Mutating an antibody Fv against Medicago truncatula ribonuclease H

The target is ribonuclease H from Medicago truncatula, with this sequence: MMCLSNDTWSLTRLSFYIQNSADTIKSSFQNSSATPHDRMVRWNSNNHLCHILNVDGSCSGIPTRAGYGGIIRNSAGLYLSCFSGFIADSTDILLAELTAIHRGFSIASDMGVNEMACYSDSLLSINLITGQASKYHAYAVLIQDIKDLLSSHNFSIQHCLREGNQCADFMAKFGASSNNVCFIHPSPPQDLHVLLRNDAIGTCFPRA

The starting Fv, numbered sequentially along each chain, is: VH: QVQLQQSGAELVKPGASVKLSCKASGYTFTWFFMNWVRQRPEQGLEWIGWIDPLLGQTQYNEKFKGKATLTTDTSSSTAYMQLSRLTSEDSAVYFCARSFDPNVPTYWGQGTLVTVSA VL: DIVMTQSPATLSVTPGDRVSLSCRASQSDDSGFHWYQQKSHESPRLLIKYAYQRESGIPSRFSGSGSGSDFTLSINSVEPEDVGVYYCQNYDDNDVTFGAGTKLELK

Structure prediction before any mutation:
Amino acid sequence: MMCLSNDTWSLTRLSFYIQNSADTIKSSFQNSSATPHDRMVRWNSNNHLCHILNVDGSCSGIPTRAGYGGIIRNSAGLYLSCFSGFIADSTDILLAELTAIHRGFSIASDMGVNEMACYSDSLLSINLITGQASKYHAYAVLIQDIKDLLSSHNFSIQHCLREGNQCADFMAKFGASSNNVCFIHPSPPQDLHVLLRNDAIGTCFPRA
Amino acid sequence: QVQLQQSGAELVKPGASVKLSCKASGYTFTWFFMNWVRQRPEQGLEWIGWIDPLLGQTQYNEKFKGKATLTTDTSSSTAYMQLSRLTSEDSAVYFCARSFDPNVPTYWGQGTLVTVSA
Amino acid sequence: DIVMTQSPATLSVTPGDRVSLSCRASQSDDSGFHWYQQKSHESPRLLIKYAYQRESGIPSRFSGSGSGSDFTLSINSVEPEDVGVYYCQNYDDNDVTFGAGTKLELK
Repeated sequence: MMCLSNDTWSLTRLSFYIQNSADTIKSSFQNSSATPHDRMVRWNSNNHLCHILNVDGSCSGIPTRAGYGGIIRNSAGLYLSCFSGFIADSTDILLAELTAIHRGFSIASDMGVNEMACYSDSLLSINLITGQASKYHAYAVLIQDIKDLLSSHNFSIQHCLREGNQCADFMAKFGASSNNVCFIHPSPPQDLHVLLRNDAIGTCFPRA
Repeated sequence: QVQLQQSGAELVKPGASVKLSCKASGYTFTWFFMNWVRQRPEQGLEWIGWIDPLLGQTQYNEKFKGKATLTTDTSSSTAYMQLSRLTSEDSAVYFCARSFDPNVPTYWGQGTLVTVSA
Repeated sequence: DIVMTQSPATLSVTPGDRVSLSCRASQSDDSGFHWYQQKSHESPRLLIKYAYQRESGIPSRFSGSGSGSDFTLSINSVEPEDVGVYYCQNYDDNDVTFGAGTKLELK
């Protein structure tokens, strides 16, 4: 039996939302001009047998504020959780990107997730995590914590293109514009619904 | 299993300082925030602040700024709270509480009694 | 600064009663309400987070409801072990605030 709550959506409610969104997007998309396939990007849920984590960092606004965010979906691509946070005392995008990865892994571990693919649009973060980062790096402790999470779980991290990472980008900007330093959202923020819909139906976006 | 073991009771004089500890076990210390909460005799709960062991960030209740200082030692998985310039109004039980969302103190330590008496 | 007002201050009950504990915040925001139980000589225990979500291990007789600035903790059928003080909690910009508590006692 599924129950409705502020923290989660029932499968029935989410399925209904996805179906209505797909019908709307299909109608709108019929008027779009096509572009070459290698210039179109979408969020890809179909290649996974595990949970999917998308993360992003943001440095935006005047004055500049750093934030992070992410979203966890199951292997079928259905929404499970989203999180965001403001980073006090820094406007460094690399810190925001690394923090997003760490928080996402920490949440997944606390949920009991044993197998997950993480996607980040930060090649630098991925290289630091998968390579031999210097122990003198400014974020060496944070990088090592992420490596330890990877080694103690069946987690992986891979690159995604920014245009296919829109839910995570929204959450990072949401975090940067808020004062909450770490927040697991009881329900998806209202403006996230459209982005969740786009991902669920496979909407393609041109590369910028 | 998650455990938060707090330091033993303190009896101190007015004007003194005290440093309370909260030793965490059964989880990875840097993954969670640590809150501190005060409960004075026959009164409710007062939030003091939280610390992020990962990033070193802190947030304090305005009432406790200048009174409380939160620190951690990640090598020993221990959170600390120093209380300064103690008065009899600071006599209370002090709890640490772990949380992932710092605004939701979730798992609580047993509390440390601090008694400020001349 | 959020002011949390809990009512009633004390609630005397008989086992089996259905009871409701009220909590009102001075400001309406989209932050959730959390509910804690503190039994005599014990640390607080989280019961309900984000207004509705029951914490793992909490009996199903506990439930949360409400919206805006008014929230309710319900105990479907009170048991003698439920005696204690119940605190609601909200937050604003990482500033955590507890209510004064409702004492639940047996008649």

All structures here are computer models, and all effects on binding are predicted from them rather than measured.

Design 1. Mutating heavy-chain aspartate 101 to alanine is expected to strengthen binding. In CDR-H3, Asp101 lies against Phe183 in a target loop, whereas alanine touches the flanking Cys182 and Ile184. Neighboring heavy-chain Phe100 exchanges its contact with target Cys182 for one with Ser106. A carboxylate is costly to bury without a polar partner, so a small nonpolar group probably suits this greasy stretch better. This design becomes the current lead.

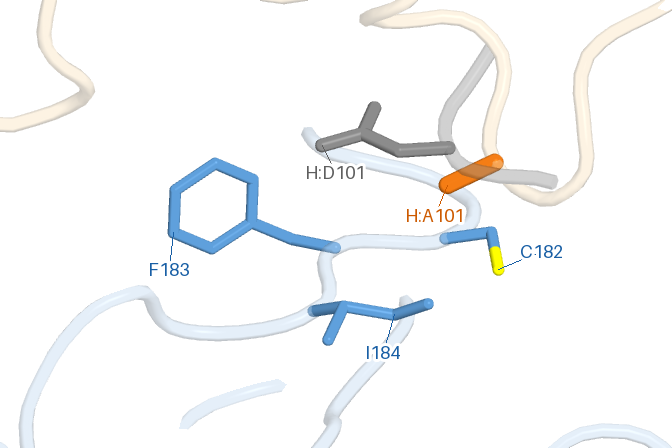
Heavy-chain aspartate 101 to alanine beside Cys182, Phe183 and Ile184, with the old side chain in gray, the new one in orange and target residues in blue. Here and below, any dashes link polar atoms that lie close in one sampled model; the text goes by what most predictions agree on, which may be fewer bonds.

Design 2. The predicted effect of heavy-chain phenylalanine 33 to methionine on binding is unfavorable. The CDR-H1 ring spans Arg103 on a target helix and Val181 and Cys182 on the loop. Methionine keeps the loop contacts but loses Arg103, and a new salt bridge between heavy-chain Arg98 and target Asp110 does not make up the difference. A flat aromatic face likely supports the arginine better than a flexible thioether can. Phe33 stays.

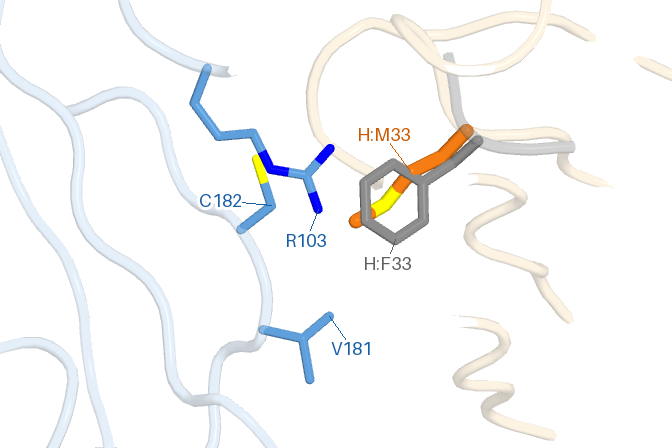
Heavy-chain phenylalanine 33 to methionine, with target Arg103, Val181 and Cys182.

Design 3. The variant combining heavy-chain glutamine 57 to threonine and proline 102 to valine gains predicted affinity. In CDR-H2, Gln57 rests on target Ala88 and Val181, while threonine only grazes Val181. In CDR-H3, Pro102 sits against target Cys182, while valine merely brushes Val181 and Cys182. These lighter contacts do not explain the gain. Elsewhere, heavy-chain Arg98 pairs with target Asp110 and heavy-chain Asn103 reaches Phe183. Removing proline frees a backbone NH and may let the loop settle differently, but neither mutation can be credited alone. Both enter the current lead.

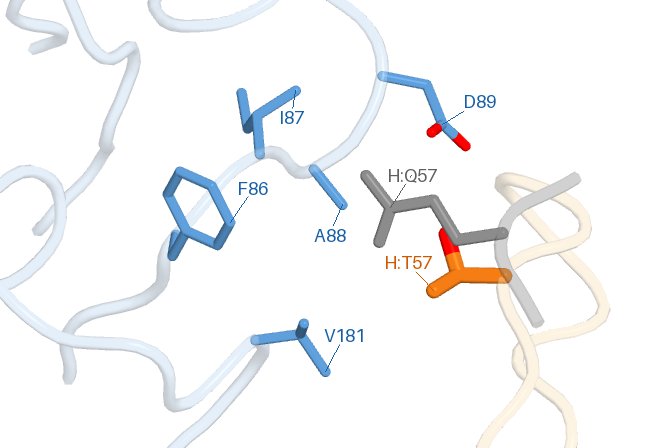
Heavy-chain glutamine 57 to threonine, with target Val181 and the stretch from Phe86 to Asp89.

Design 4. Changing heavy-chain phenylalanine 100 to isoleucine makes the modelled Fv bind the target much better. In the current lead, this CDR-H3 ring touches target Asp110 and Ile184. Isoleucine instead lies along Ser106, Ile107 and Asp110, on one face of a helix. The compact, branched side chain probably fits that surface more closely than the ring does. The gain comes despite losing the salt bridge from heavy-chain Arg98 to Asp110, which suggests that the ion pair is dispensable. Ile100 is carried forward.

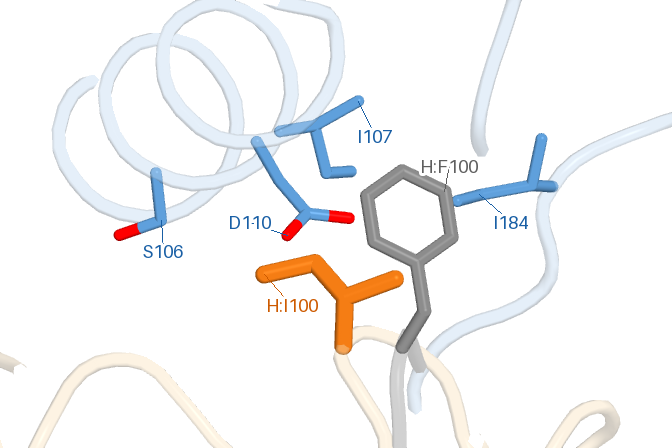
Heavy-chain phenylalanine 100 to isoleucine, with target Ser106, Ile107, Asp110 and Ile184.

Design 5. With heavy-chain tryptophan 50 mutated to asparagine, the complex is computed to be about as tight as that of the current lead. The CDR-H2 indole covers target Val181, whereas asparagine makes no lasting contact. Heavy-chain Gln59 takes over at Val181, heavy-chain Ala101 adds a contact with Phe183, and light-chain Asn94 settles against Asn179. These adjustments may offset the missing ring. With no net advantage, Trp50 is retained.

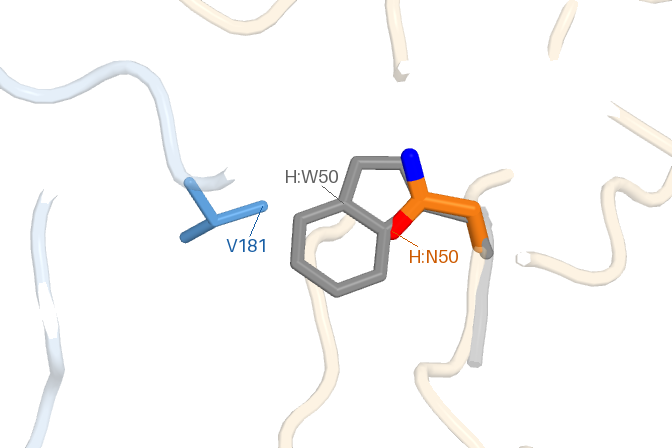
Heavy-chain tryptophan 50 to asparagine, with target Val181.

Design 6. Introducing heavy-chain asparagine 103 to tyrosine together with light-chain tyrosine 91 to phenylalanine is predicted to lower binding. Both positions still touch target Phe183, but Phe91 in CDR-L3 lacks a hydroxyl and loses the hydrogen bond and packing with Asn180. A backbone hydrogen bond that the current lead makes between heavy-chain Val102 and target Cys182 also disappears, as does the contact of light-chain Tyr50 with Pro186. Heavy-chain Ile100 gains Ile184 and light-chain Asp93 gains a backbone hydrogen bond with Asn180, evidently too little to compensate. The missing hydroxyl, the larger residue at 103, or both could be responsible. Neither is kept.

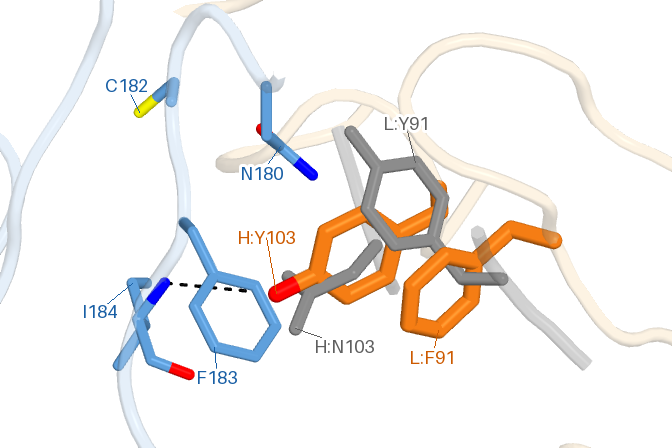
Heavy-chain asparagine 103 to tyrosine and light-chain tyrosine 91 to phenylalanine, with target Asn180, Cys182, Phe183 and Ile184.

Design 7. Mutating heavy-chain alanine 101 to tyrosine and asparagine 103 to methionine is expected to weaken binding greatly. In the current lead, Ala101 nestles against target Cys182 and Ile184, and Asn103 meets Phe183. The variant cannot be placed reliably on the target, so its contacts are unknown. A tyrosine may be too large for the space alanine occupies, although methionine could share the blame. Both mutations are discarded.

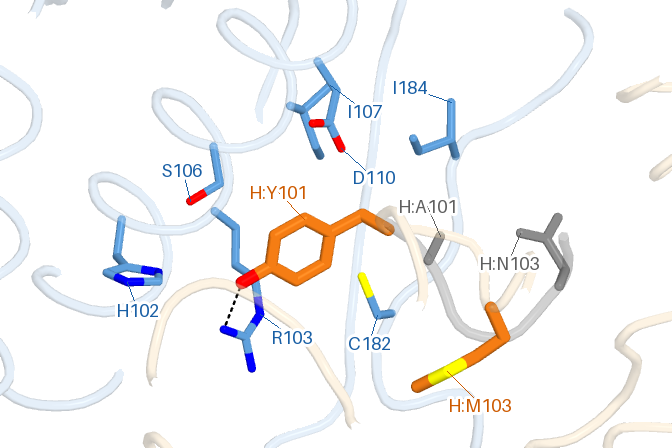
Heavy-chain alanine 101 to tyrosine and asparagine 103 to methionine, with target residues including Arg103, Ile107, Cys182 and Ile184.

Design 8. For light-chain tyrosine 50 to glycine, the predicted effect on binding is essentially null. The CDR-L2 ring leans on target Pro186, and glycine has no side chain to replace it. Aromatic rings often stack well on proline, but this pairing seems to contribute little. The current lead keeps Tyr50.

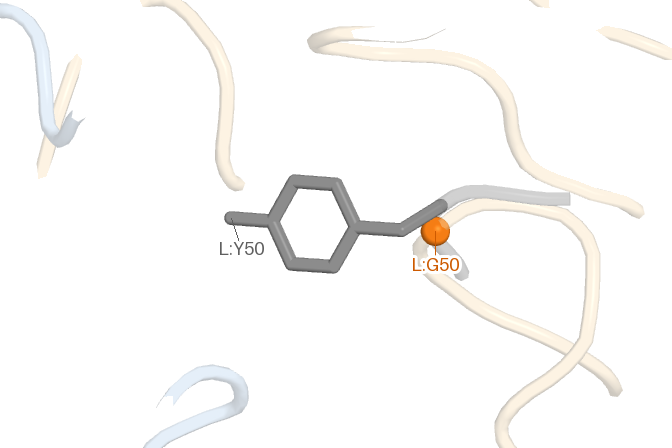
Light-chain tyrosine 50 to glycine, with the old binder overlaid on the new pose and no target residue near enough to draw.

Design 9. The variant with heavy-chain tryptophan 31 to alanine and phenylalanine 32 to tyrosine, both in CDR-H1, gains affinity in the model. Trp31 spreads over target His102, Ser106, Ser109, Leu149 and His153, of which alanine keeps only Ser106. Tyr32 preserves the ring's contact with target Asp110 and adds a hydrogen bond to it, while heavy-chain Thr30 gains a hydrogen bond to His102. This largely polar surface may prefer hydrogen-bond partners to a bulky indole, though the shares of the two mutations cannot be separated. The pair joins the current lead.

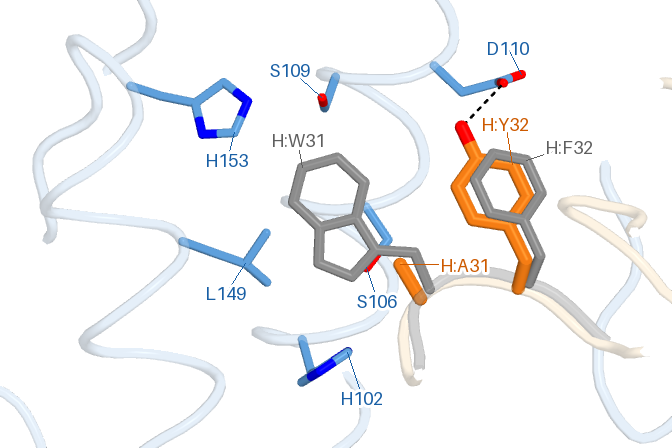
Heavy-chain tryptophan 31 to alanine and phenylalanine 32 to tyrosine, with target His102, Ser106, Ser109, Asp110, Leu149 and His153.

Design 10. After mutation of light-chain glutamine 53 to arginine, the Fv is predicted to bind the target much as before. Gln53 in CDR-L2 has no stable partner, whereas the longer arginine reaches target Pro186 and hydrogen-bonds to its backbone. Ordering a flexible side chain in competition with water may cost about as much as the bond returns. The mutation is not adopted.

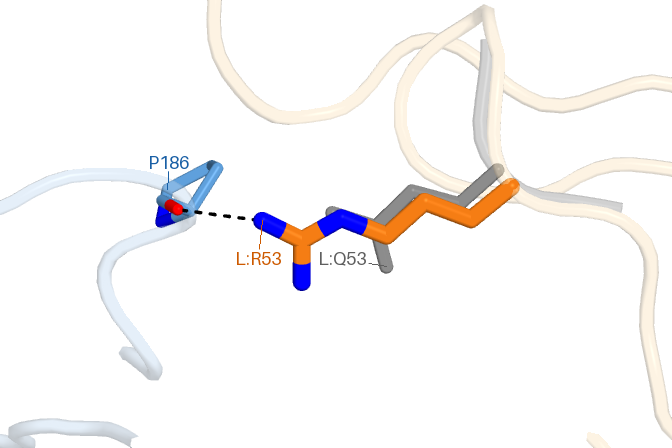
Light-chain glutamine 53 to arginine, with target Pro186.

Design 11. The complex carrying light-chain serine 31 to leucine is modelled as roughly as tight as that of the current lead. Either residue at this CDR-L1 position touches target Phe183 and Pro186. Leucine is a reasonable chemical match for both, but it finds no new partner and perhaps buries little extra surface. Ser31 remains.

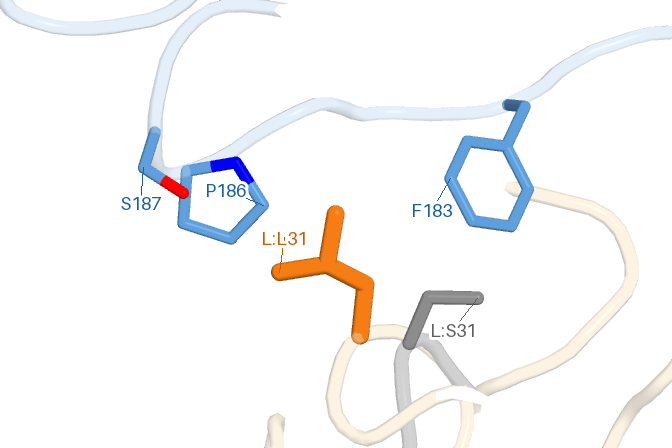
Light-chain serine 31 to leucine, with target Phe183, Pro186 and Ser187.

Design 12. Introducing light-chain glycine 32 to asparagine should, by prediction, leave binding about the same. Glycine makes no persistent contact from CDR-L1, while asparagine reaches target Phe183. A polar amide probably gains little beside a ring that other binder residues already surround. The current lead is unchanged.

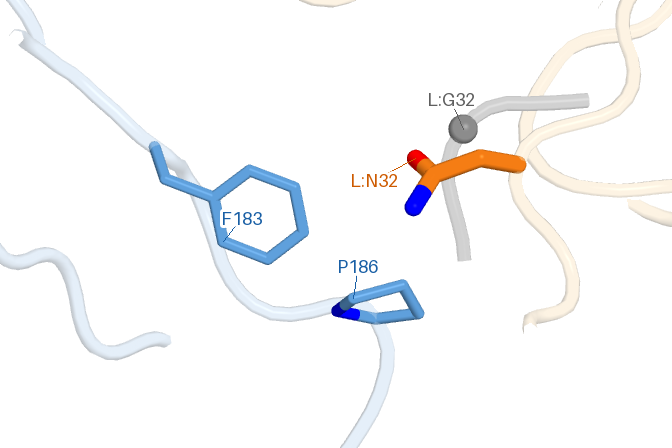
Light-chain glycine 32 to asparagine, with target Phe183 and Pro186.

Design 13. Mutating heavy-chain alanine 101 to isoleucine is expected to weaken binding. Isoleucine keeps target Cys182 and Ile184 and adds Phe183, but the backbone hydrogen bond between heavy-chain Val102 and Cys182 is lost. The added bulk probably holds the two backbones apart. Read with the aspartate and tyrosine variants, this suggests that position 101 must be small, and that being nonpolar is not enough. Ala101 stays.

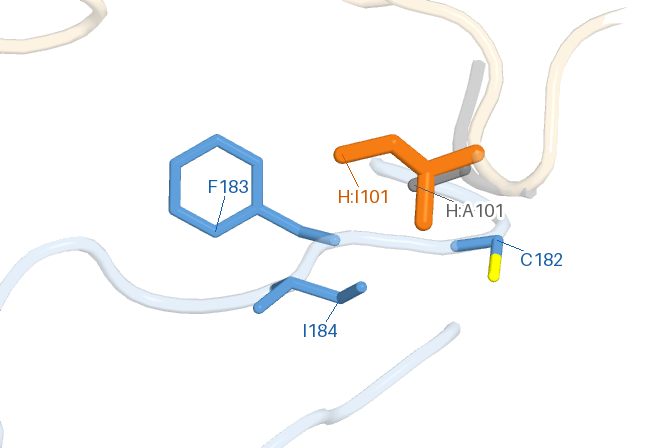
Heavy-chain alanine 101 to isoleucine, with target Cys182, Phe183 and Ile184.

Design 14. Heavy-chain threonine 28 to serine, paired with light-chain aspartate 93 to asparagine, has a negligible predicted effect on binding. In CDR-H1, removing threonine's methyl group loosens the contact with target Leu149. In CDR-L3, Asp93 only skims target Asn179 and Asn180, whereas asparagine hydrogen-bonds to Asn179. A small loss and a small gain may cancel, or neither may matter. The pair is set aside.

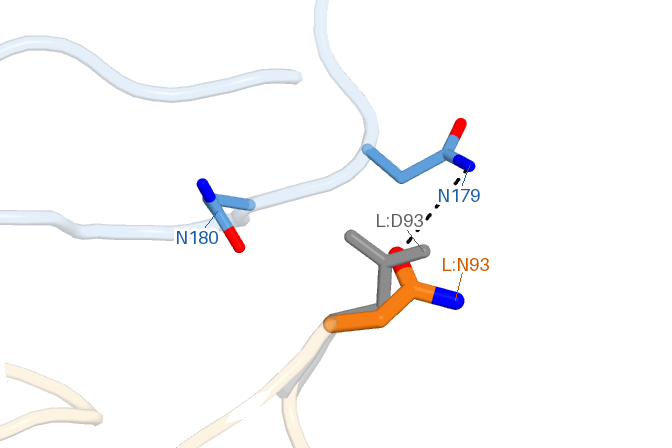
Light-chain aspartate 93 to asparagine, with target Asn179 and Asn180.

Design 15. The variant with heavy-chain glycine 56 to arginine and light-chain aspartate 30 to glycine roughly keeps its computed affinity. Neither position, in CDR-H2 and CDR-L1 respectively, engages the target consistently before or after. Heavy-chain Ala101 picks up Phe183 and heavy-chain Asn103 hydrogen-bonds to the backbone of Ile184, while heavy-chain Thr30 loses its bond to His102. These indirect shifts appear to balance, and neither mutation is kept.

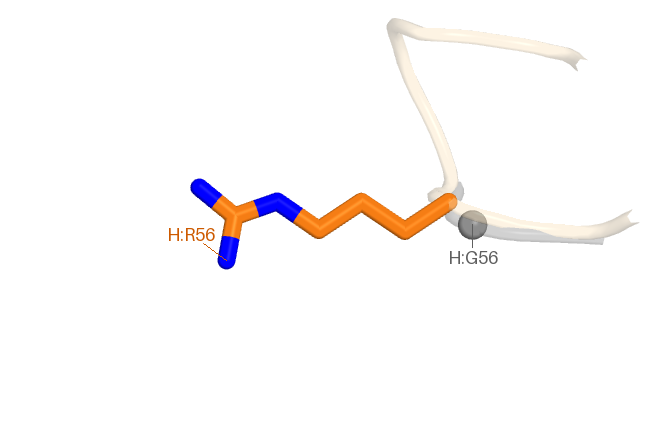
Heavy-chain glycine 56 to arginine, with no target residue close enough to draw.

The best overall is design 9, which has a confidently modelled interface and is predicted to bind far better than the starting Fv. Its mutations, all in the heavy chain, give Ala31, Tyr32, Thr57, Ile100, Ala101 and Val102.

Its sequence is: VH: QVQLQQSGAELVKPGASVKLSCKASGYTFTAYFMNWVRQRPEQGLEWIGWIDPLLGTTQYNEKFKGKATLTTDTSSSTAYMQLSRLTSEDSAVYFCARSIAVNVPTYWGQGTLVTVSA VL: DIVMTQSPATLSVTPGDRVSLSCRASQSDDSGFHWYQQKSHESPRLLIKYAYQRESGIPSRFSGSGSGSDFTLSINSVEPEDVGVYYCQNYDDNDVTFGAGTKLELK

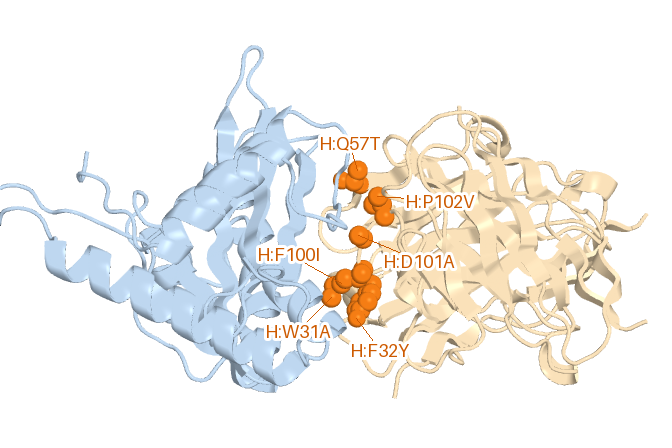
The whole final complex, with the target in pale blue, the binder in pale orange and side chains that differ from the start as orange spheres.

The predictions favor a binder that grips both the target helix running through His102 to Asp110 and the loop from Asn179 to Pro186. In the heavy chain, they favor a branched aliphatic residue at 100 against Ser106 and Ile107, and a small nonpolar one at 101 against Cys182 and Ile184. Position 102 then hydrogen-bonds through its backbone to Cys182, which proline could not do as a donor. An aromatic ring at 33 serves target Arg103, which also pairs with heavy-chain Asp52. Alanine at 31 with tyrosine at 32 is favored as a pair, with Tyr32 bonding to target Asp110 and heavy-chain Thr30 to His102 and Asp145.

In the light chain, Tyr91 bonds to target Asn180 and seems worth preserving, although it is never varied alone. Extra light-chain contacts with Phe183 and Pro186 bring no clear predicted benefit. The models argue against aspartate or bulk at heavy-chain 101, against trading the ring at heavy-chain 33 for methionine, and against adding contacts at the expense of the backbone bond to Cys182.